Side-chain substitutions in a minibinder against H-NS/stpA-binding protein 2

The target was H-NS/stpA-binding protein 2 from Shimwellia, or possibly one domain of it: MLMTVLDYILKFRKINNLESLEKLFDHLNYSLTDSAEIINMYRAADHRRAELVSGGKLFDPGQVPKTIWRFVQ

The starting design was an 82-residue minibinder: DEEEEEEDEEFKLFKRRIKEIEKFLKEAKKEGSSSGSSSKKKKILNKAEAIIEYYYNIFSPKYDELSYVLEQLLKKVKKLLQ

The predicted pose of the binder on its target:
């Protein structure tokens, strides 16, 4: 059973700064072998990036305001 | 309704997706310079191919310009897999 987007969001929420998030992202991007799980991880990483650029505010999946995405690099 | 919102988010993050695919291609080219890494190169390219195909299927019905970019990347991956 593959980890879901929510599972990865919860994993990434243990990280509170973008630098550390990118390190974990790079590790997972390299180590994961299943493409569906990689895509889930990508979506979760972008979600967490949006939370962190919003001062760490937590959003439910699908609830990140559209205006925030312009600040996610 | 929420599905449309999710597609807009994927479109806004399109450049990041292309960037990650290009990282895989760059990594695969490095492995291709070493004759002992054929299996590793193939694994990297297979990951890139699946990711490209996933986003191509999302974008091709709605975004011709973006799907063209993904199609060109897919051609590069397939050529490297030969």
């Amino acid at each position: 059973m593959l980890m879901t987007v929510l599972d990865y969001i919860l994993k990434f929420r243990k990280i509170n700064n973008l630098e550390s998030l990118e390190k974990l992202f790079d590790h997972l991007n390299y180590s994961l072998t299943d493409s569906a799980e990689i895509i889930n991880m990508y979506r979760a990483a972008d979600h967490r990036r949006a939370e962190l650029v919003s001062g760490g505010k937590l959003f439910d999946p699908g609830q990140v305001p559209k205006t925030i995405w312009r600040f996610v690099q | 309704d929420e599905e449309e919102e999710e597609e807009d988010e994927e479109f806004k993050l399109f450049k990041r997706r292309i960037k990650e695919i290009e990282k895989f291609l760059k990594e695969a080219k490095k492995e291709g310079s070493s004759s002992g890494s054929s299996s590793k190169k193939k694994k990297i390219l297979n990951k890139a191919e699946a990711i490209i195909e996933y986003y191509y299927n999302i974008f091709s019905p709605k975004y011709d310009e973006l799907s063209y970019v993904l199609e060109q990347l897919l051609k590069k991956v397939k050529k490297l897999l030969q």

The site was mostly helical. On the binder's first helix, Glu9 and Leu13 lay against target Trp69, Arg16 reached the target's terminal Gln73, and Arg17 formed a salt bridge with target Asp46. On its second helix, Lys47, Ile51 and Tyr54 covered the target's hydrophobic Ile38 and Ile39.

All structures and binding outcomes here were predicted in silico, not measured. Each step made substitutions in the best binder so far, called the reference, and was compared with it.

1. Glu9Ser/Leu13Phe was predicted to be beneficial and became the reference. Leu13 had rested on target Asp46 and Trp69, whereas Phe13 met target Arg49 and Trp69, both plausible partners for an aromatic ring. The smaller Ser9 gave up the tryptophan contact. As the pose shifted, binder Arg16 moved away from target Arg49, perhaps easing repulsion.

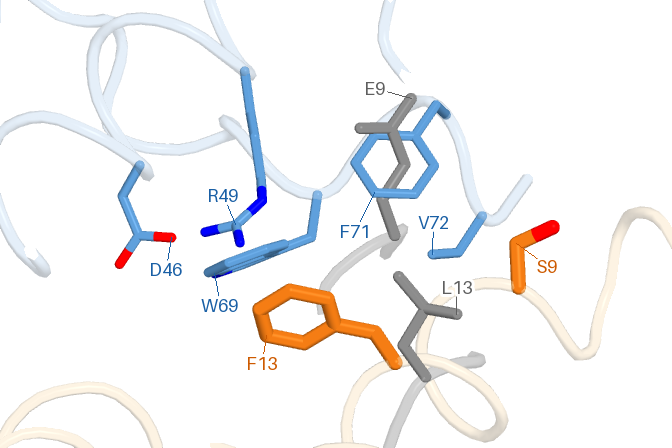
Leu13Phe and Glu9Ser near target Asp46, Arg49 and Trp69, with old side chains gray (overlaid on the new pose), new ones orange and target residues blue. In every panel, a dashed line is a polar contact in that particular model; the text counts only contacts that most of the models share.

2. Glu31Met/Ile58Thr outperformed the reference in silico and was carried forward. Loop position 31 had no stable target contact before or after, and Thr58 lost the marginal contact of Ile58 with target Asp46 and Trp69. The contacts did not explain the gain.

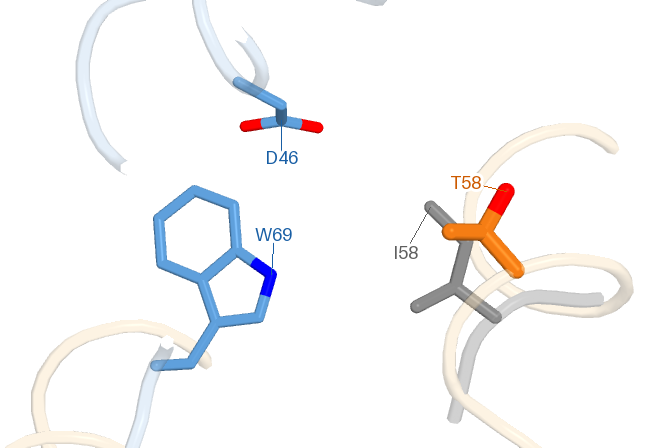
Ile58Thr beside target Asp46 and Trp69.

3. Asp8Glu/Lys12Ile was inferior by the score and was dropped. Neither position had engaged the target, and Glu8 still did not, but Ile12 settled against target Trp69. In the altered pose, target Arg49 lost binder Phe13 and again had binder Arg16 nearby, which may have outweighed the added hydrophobic contact.

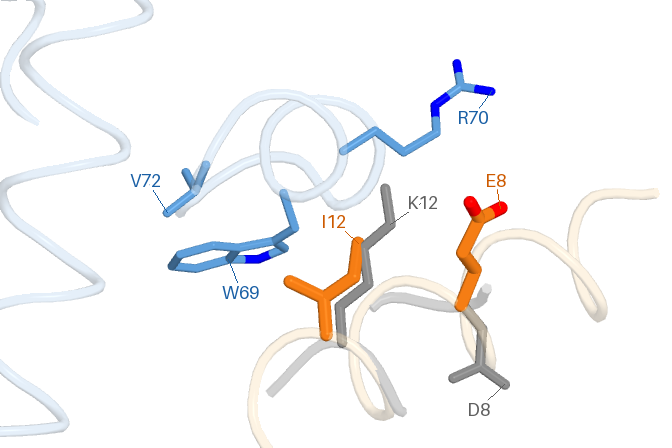
Lys12Ile and Asp8Glu near target Trp69, Arg70 and Val72, with the old binder overlaid on the new pose.

4. With Lys12Ile/Lys40Asp, the modelled interaction got weaker, and the reference stood. Ile12 only grazed target Trp69, and position 40 stayed out of the interface. The binder moved, but its contacts offered no clear cause.

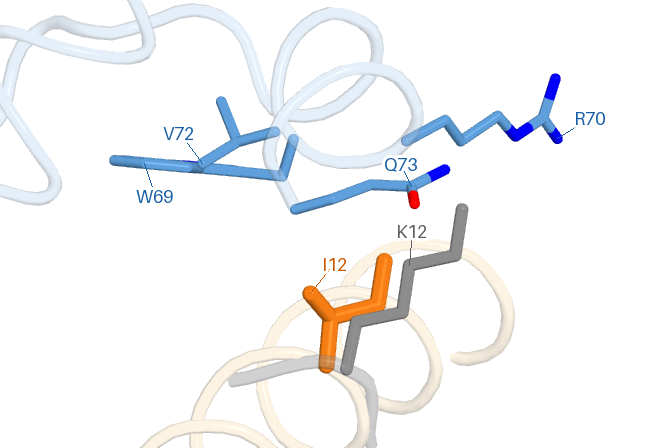
Lys12Ile near target Trp69, Arg70, Val72 and Gln73, with the old binder overlaid on the new pose.

5. Lys12Ile/Glu20Lys/Ala28Leu was predicted to be neutral and was not kept. Glu20 had sat near the like-charged target Asp26, while Lys20 hydrogen-bonded to the backbone of target Gln73. Ile12 met target Arg70, and position 28 remained free. Losses in the shifted pose, including binder Phe24 against target Asn29, may have cancelled these gains.

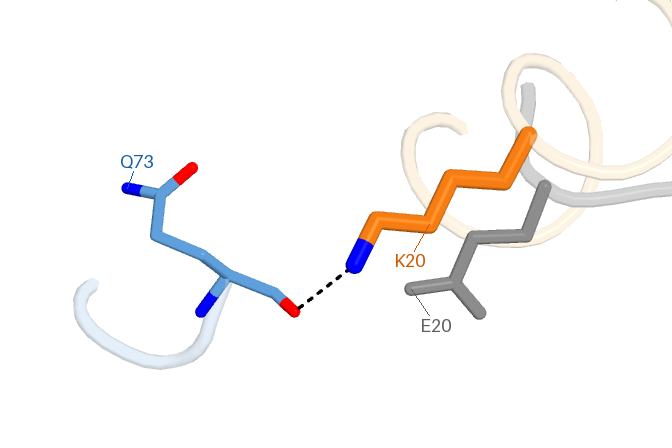
Glu20Lys beside target Gln73, with the old binder overlaid on the new pose.

6. Glu20Arg/Phe24Tyr/Phe59Asn was superior by the score and became the reference. Arg20 removed the acid near target Asp26 and bonded to the backbone of target Gln73, despite approaching target Arg49. Tyr24 touched target Asn29 more lightly than Phe24 had, and position 59 released target Trp69. The binder shifted, bringing its Glu5, Glu6 and Ser9 against the target's Lys66 and Thr67 patch. That extended contact may have helped, though no substitution was isolated.

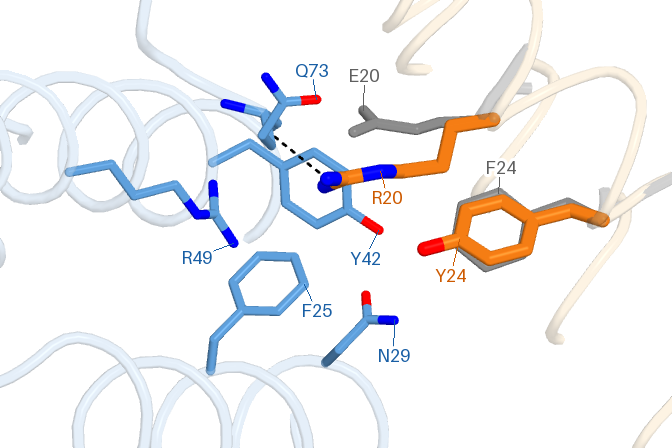
Glu20Arg and Phe24Tyr near target Asn29, Tyr42, Arg49 and Gln73, with the old binder overlaid on the new pose.

7. Arg20Lys/Lys43Met was predicted to be strongly deleterious and was discarded. Lys20 kept the bond to target Gln73, but Met43 lost the bond from Lys43 to the backbone of target Tyr30. A methionine side chain cannot donate that bond, and lysine offers fewer donors than arginine, so either change could have mattered.

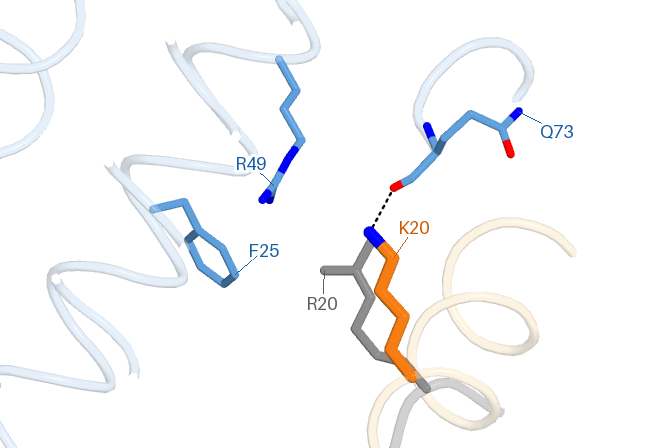
Arg20Lys among target Phe25, Arg49 and Gln73.

8. Arg17His/Lys47Arg underperformed badly in silico and was set aside. His17 made a hydrogen bond to target Asp46 in place of the salt bridge and no longer reached target Gln73. Position 47 left target Ile38 for target Phe25 and Tyr42, and binder Ser9 came off target Thr67 and Arg70. The shorter, mostly uncharged histidine may have been unable to hold the pose.

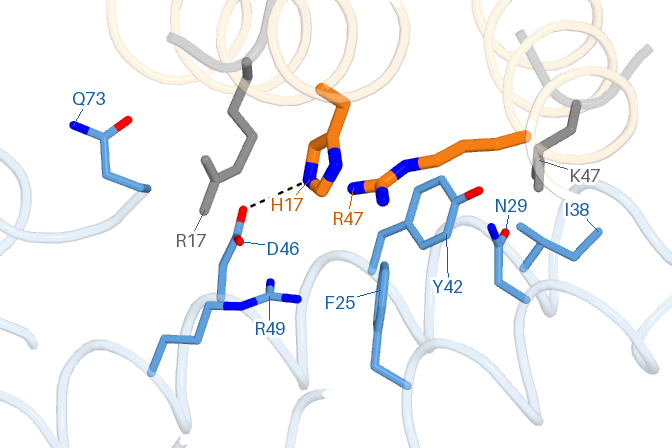
Lys47Arg and Arg17His among target Phe25, Asn29, Ile38, Tyr42, Asp46 and Gln73.

9. Arg20Lys/Asp64Glu was far inferior by the score, leaving the reference unchanged. The variant could not be placed reliably, so its contacts were unknown. Arg20 had bonded to target Gln73 while Asp64, on the third helix, had no steady partner, which cast suspicion on the loss of arginine.

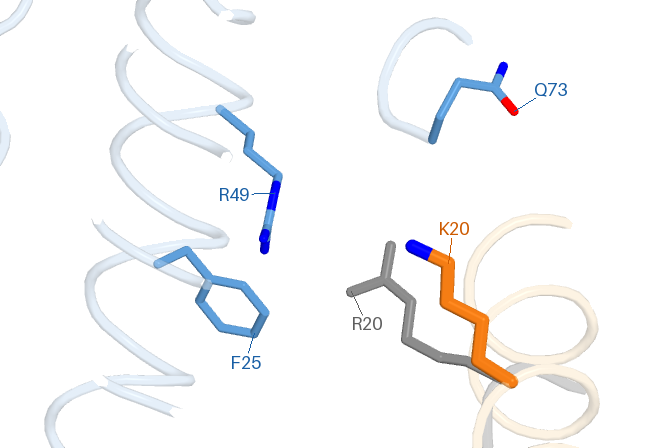
Arg20Lys with target Phe25, Arg49 and Gln73.

10. Tyr24Lys/Lys43Met weakened the modelled interaction and was dropped. Lys24 exchanged light contacts for a salt bridge with target Asp26, and Met43 leaned on target Tyr30 instead of bonding to its backbone. Meanwhile, the start of the binder's first helix left target Lys66 and Thr67, apparently costing more than the salt bridge supplied.

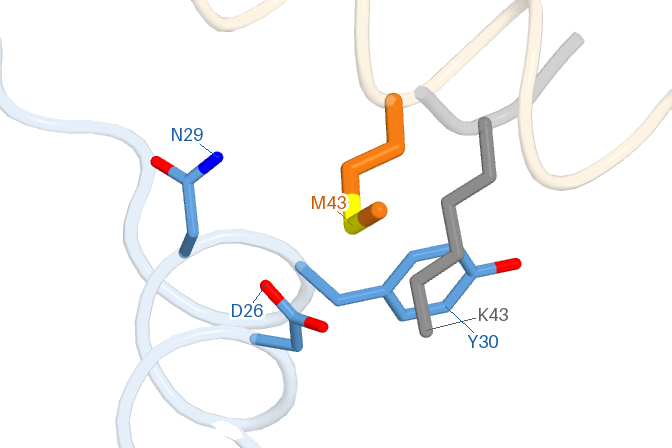
Lys43Met near target Asp26, Asn29 and Tyr30, with the old binder overlaid on the new pose.

11. Glu6Val/Ser9Glu was predicted to be highly deleterious and was not retained. Glu6 had lain against target Lys66 and Thr67, and Ser9 against target Thr67 and Arg70. No dependable pose emerged. Removing an acid beside this basic patch, or crowding it at position 9, were possible causes.

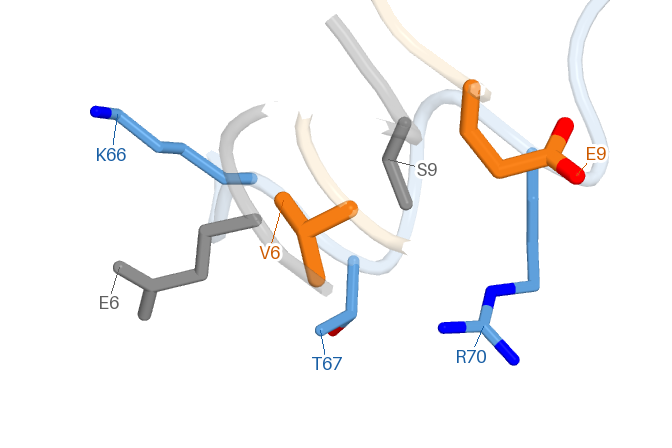
Ser9Glu and Glu6Val with target Lys66, Thr67 and Arg70.

12. With Glu5Lys/Glu6Tyr/Arg20Tyr, the modelled interaction got much weaker, and the reference stayed. Reversing the charge at position 5 removed a salt bridge with target Arg70. Tyr6 moved to target Val5, Arg43 and Pro61, and Tyr20 lay on target Phe25 and Tyr42 without the bond to target Gln73. Aromatic packing in this different pose seemingly could not replace the polar contacts.

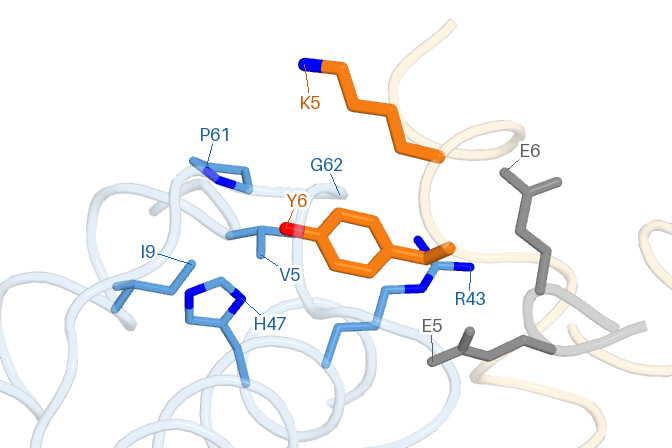
Glu6Tyr and Glu5Lys near target Val5, Arg43, Pro61 and Gly62, with the old binder overlaid on the new pose.

13. Ala50Val/Asp64Glu outperformed the reference in silico and replaced it. Ala50 had only brushed target Ser35 and Ile39, whereas the larger valine packed against both, plausibly filling a gap. Binder Arg20 also gained a salt bridge with target Glu22. Position 64 still made no stable contact, so valine was the likelier contributor, although it was not tested alone.

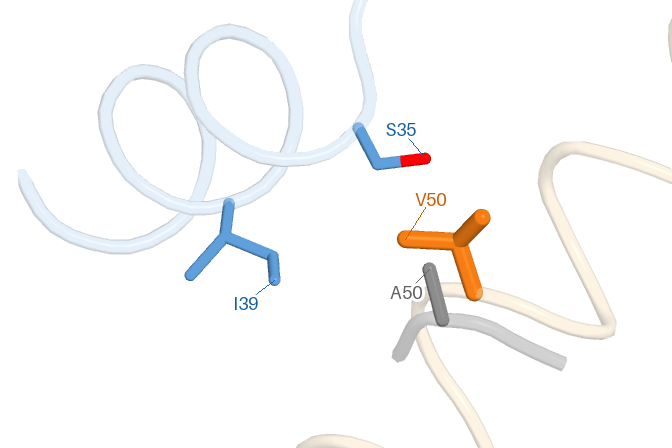
Ala50Val beside target Ser35 and Ile39.

14. Arg20Lys/Ile52Leu was markedly inferior by the score and was rejected. Lys20 lost both the salt bridge with target Glu22 and the backbone bond to target Gln73, while position 52 stayed outside the interface. Arg20Lys had now fared very poorly with three different partners, suggesting that arginine's reach and branched tip mattered beyond its charge.

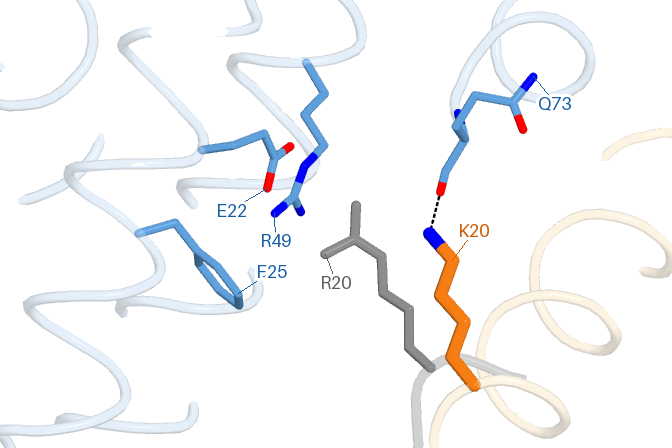
Arg20Lys among target Glu22, Phe25, Arg49 and Gln73.

15. Ser9Met/Arg16Phe/Arg20Glu underperformed severely in silico and was discarded. With no trustworthy pose, only the old contacts offered clues. Phenylalanine could not reproduce the bonds from Arg16 to the backbone of target Trp69, Arg70 and Val72. Glu20 would probably have repelled target Glu22, and Met9 might have crowded target Thr67.

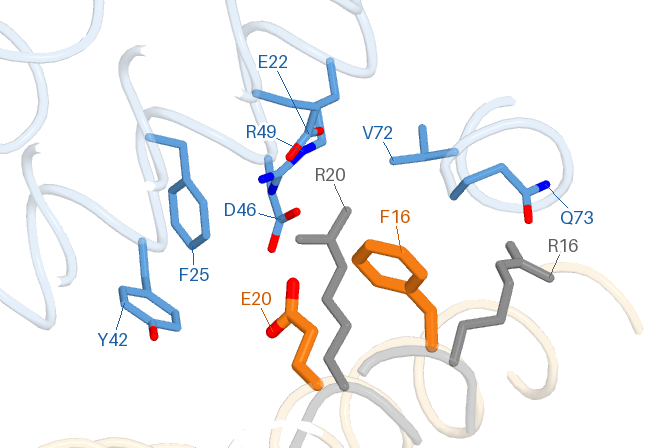
Arg20Glu and Arg16Phe near target Glu22, Arg49, Val72 and Gln73, with the variant overlaid on the earlier pose.

16. Glu5Ser/Arg17Gln was predicted to be strongly deleterious and was not kept. Ser5 lost faint contacts with target Thr67 and Arg70. Gln17 hydrogen-bonded to target Asp46 but lacked the salt bridge and the bond to target Gln73, and the pose shifted. The resemblance to His17 suggested that this position needed arginine's charge and length.

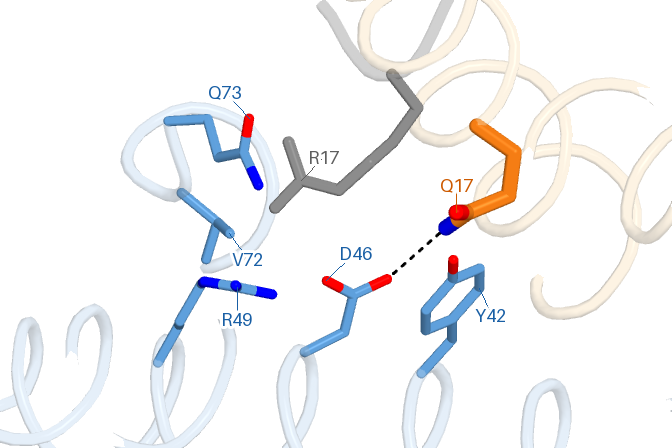
Arg17Gln among target Tyr42, Asp46, Arg49 and Gln73.

The best design came from step 13 and combined the substitutions of steps 1, 2, 6 and 13. It was far superior to the start by the score, with a confidently predicted interface.

Its sequence was: DEEEEEEDSEFKFFKRRIKRIEKYLKEAKKMGSSSGSSSKKKKILNKAEVIIEYYYNTNSPKYEELSYVLEQLLKKVKKLLQ

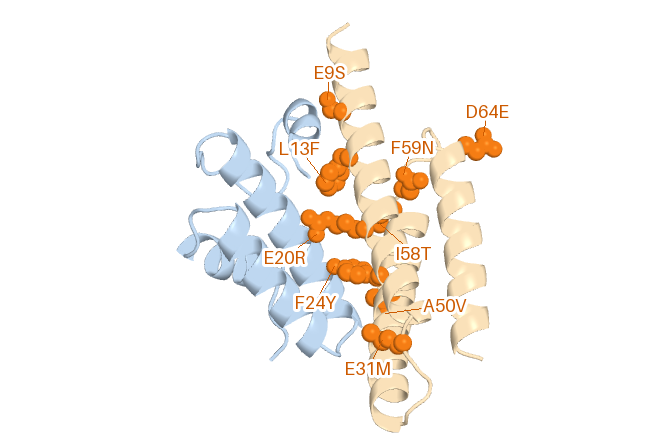
The final complex, with the target pale blue, the binder pale orange and side chains that differ from the start as orange spheres.

Overall, the predictions favored three arginines on the binder's first helix, at 16, 17 and 20, donating hydrogen bonds to the target's C-terminal backbone. Arg17 and Arg20 also paired with target Asp46 and Glu22, respectively. Earlier on that helix, they favored an aromatic Phe13 against target Trp69 and Val72, and a small Ser9 flanked by acids at 6, 8 and 10, facing the target's Lys66, Thr67 and Arg70. At the other end, binder Tyr24 bonded to target Asn29. On the second helix, the preferred design covered target Ile38 and Ile39 with Val50, Ile51, Tyr54 and Lys47, the last also bonding to the target's backbone.

Because substitutions always came in groups, individual preferences remained inferences. The predictions argued against replacing the three arginines, even with lysine at 20, and against large side chains at 9 or methionine at 43. They also disfavored new contacts gained at the cost of drawing the first helix off target Lys66, Thr67 and Arg70.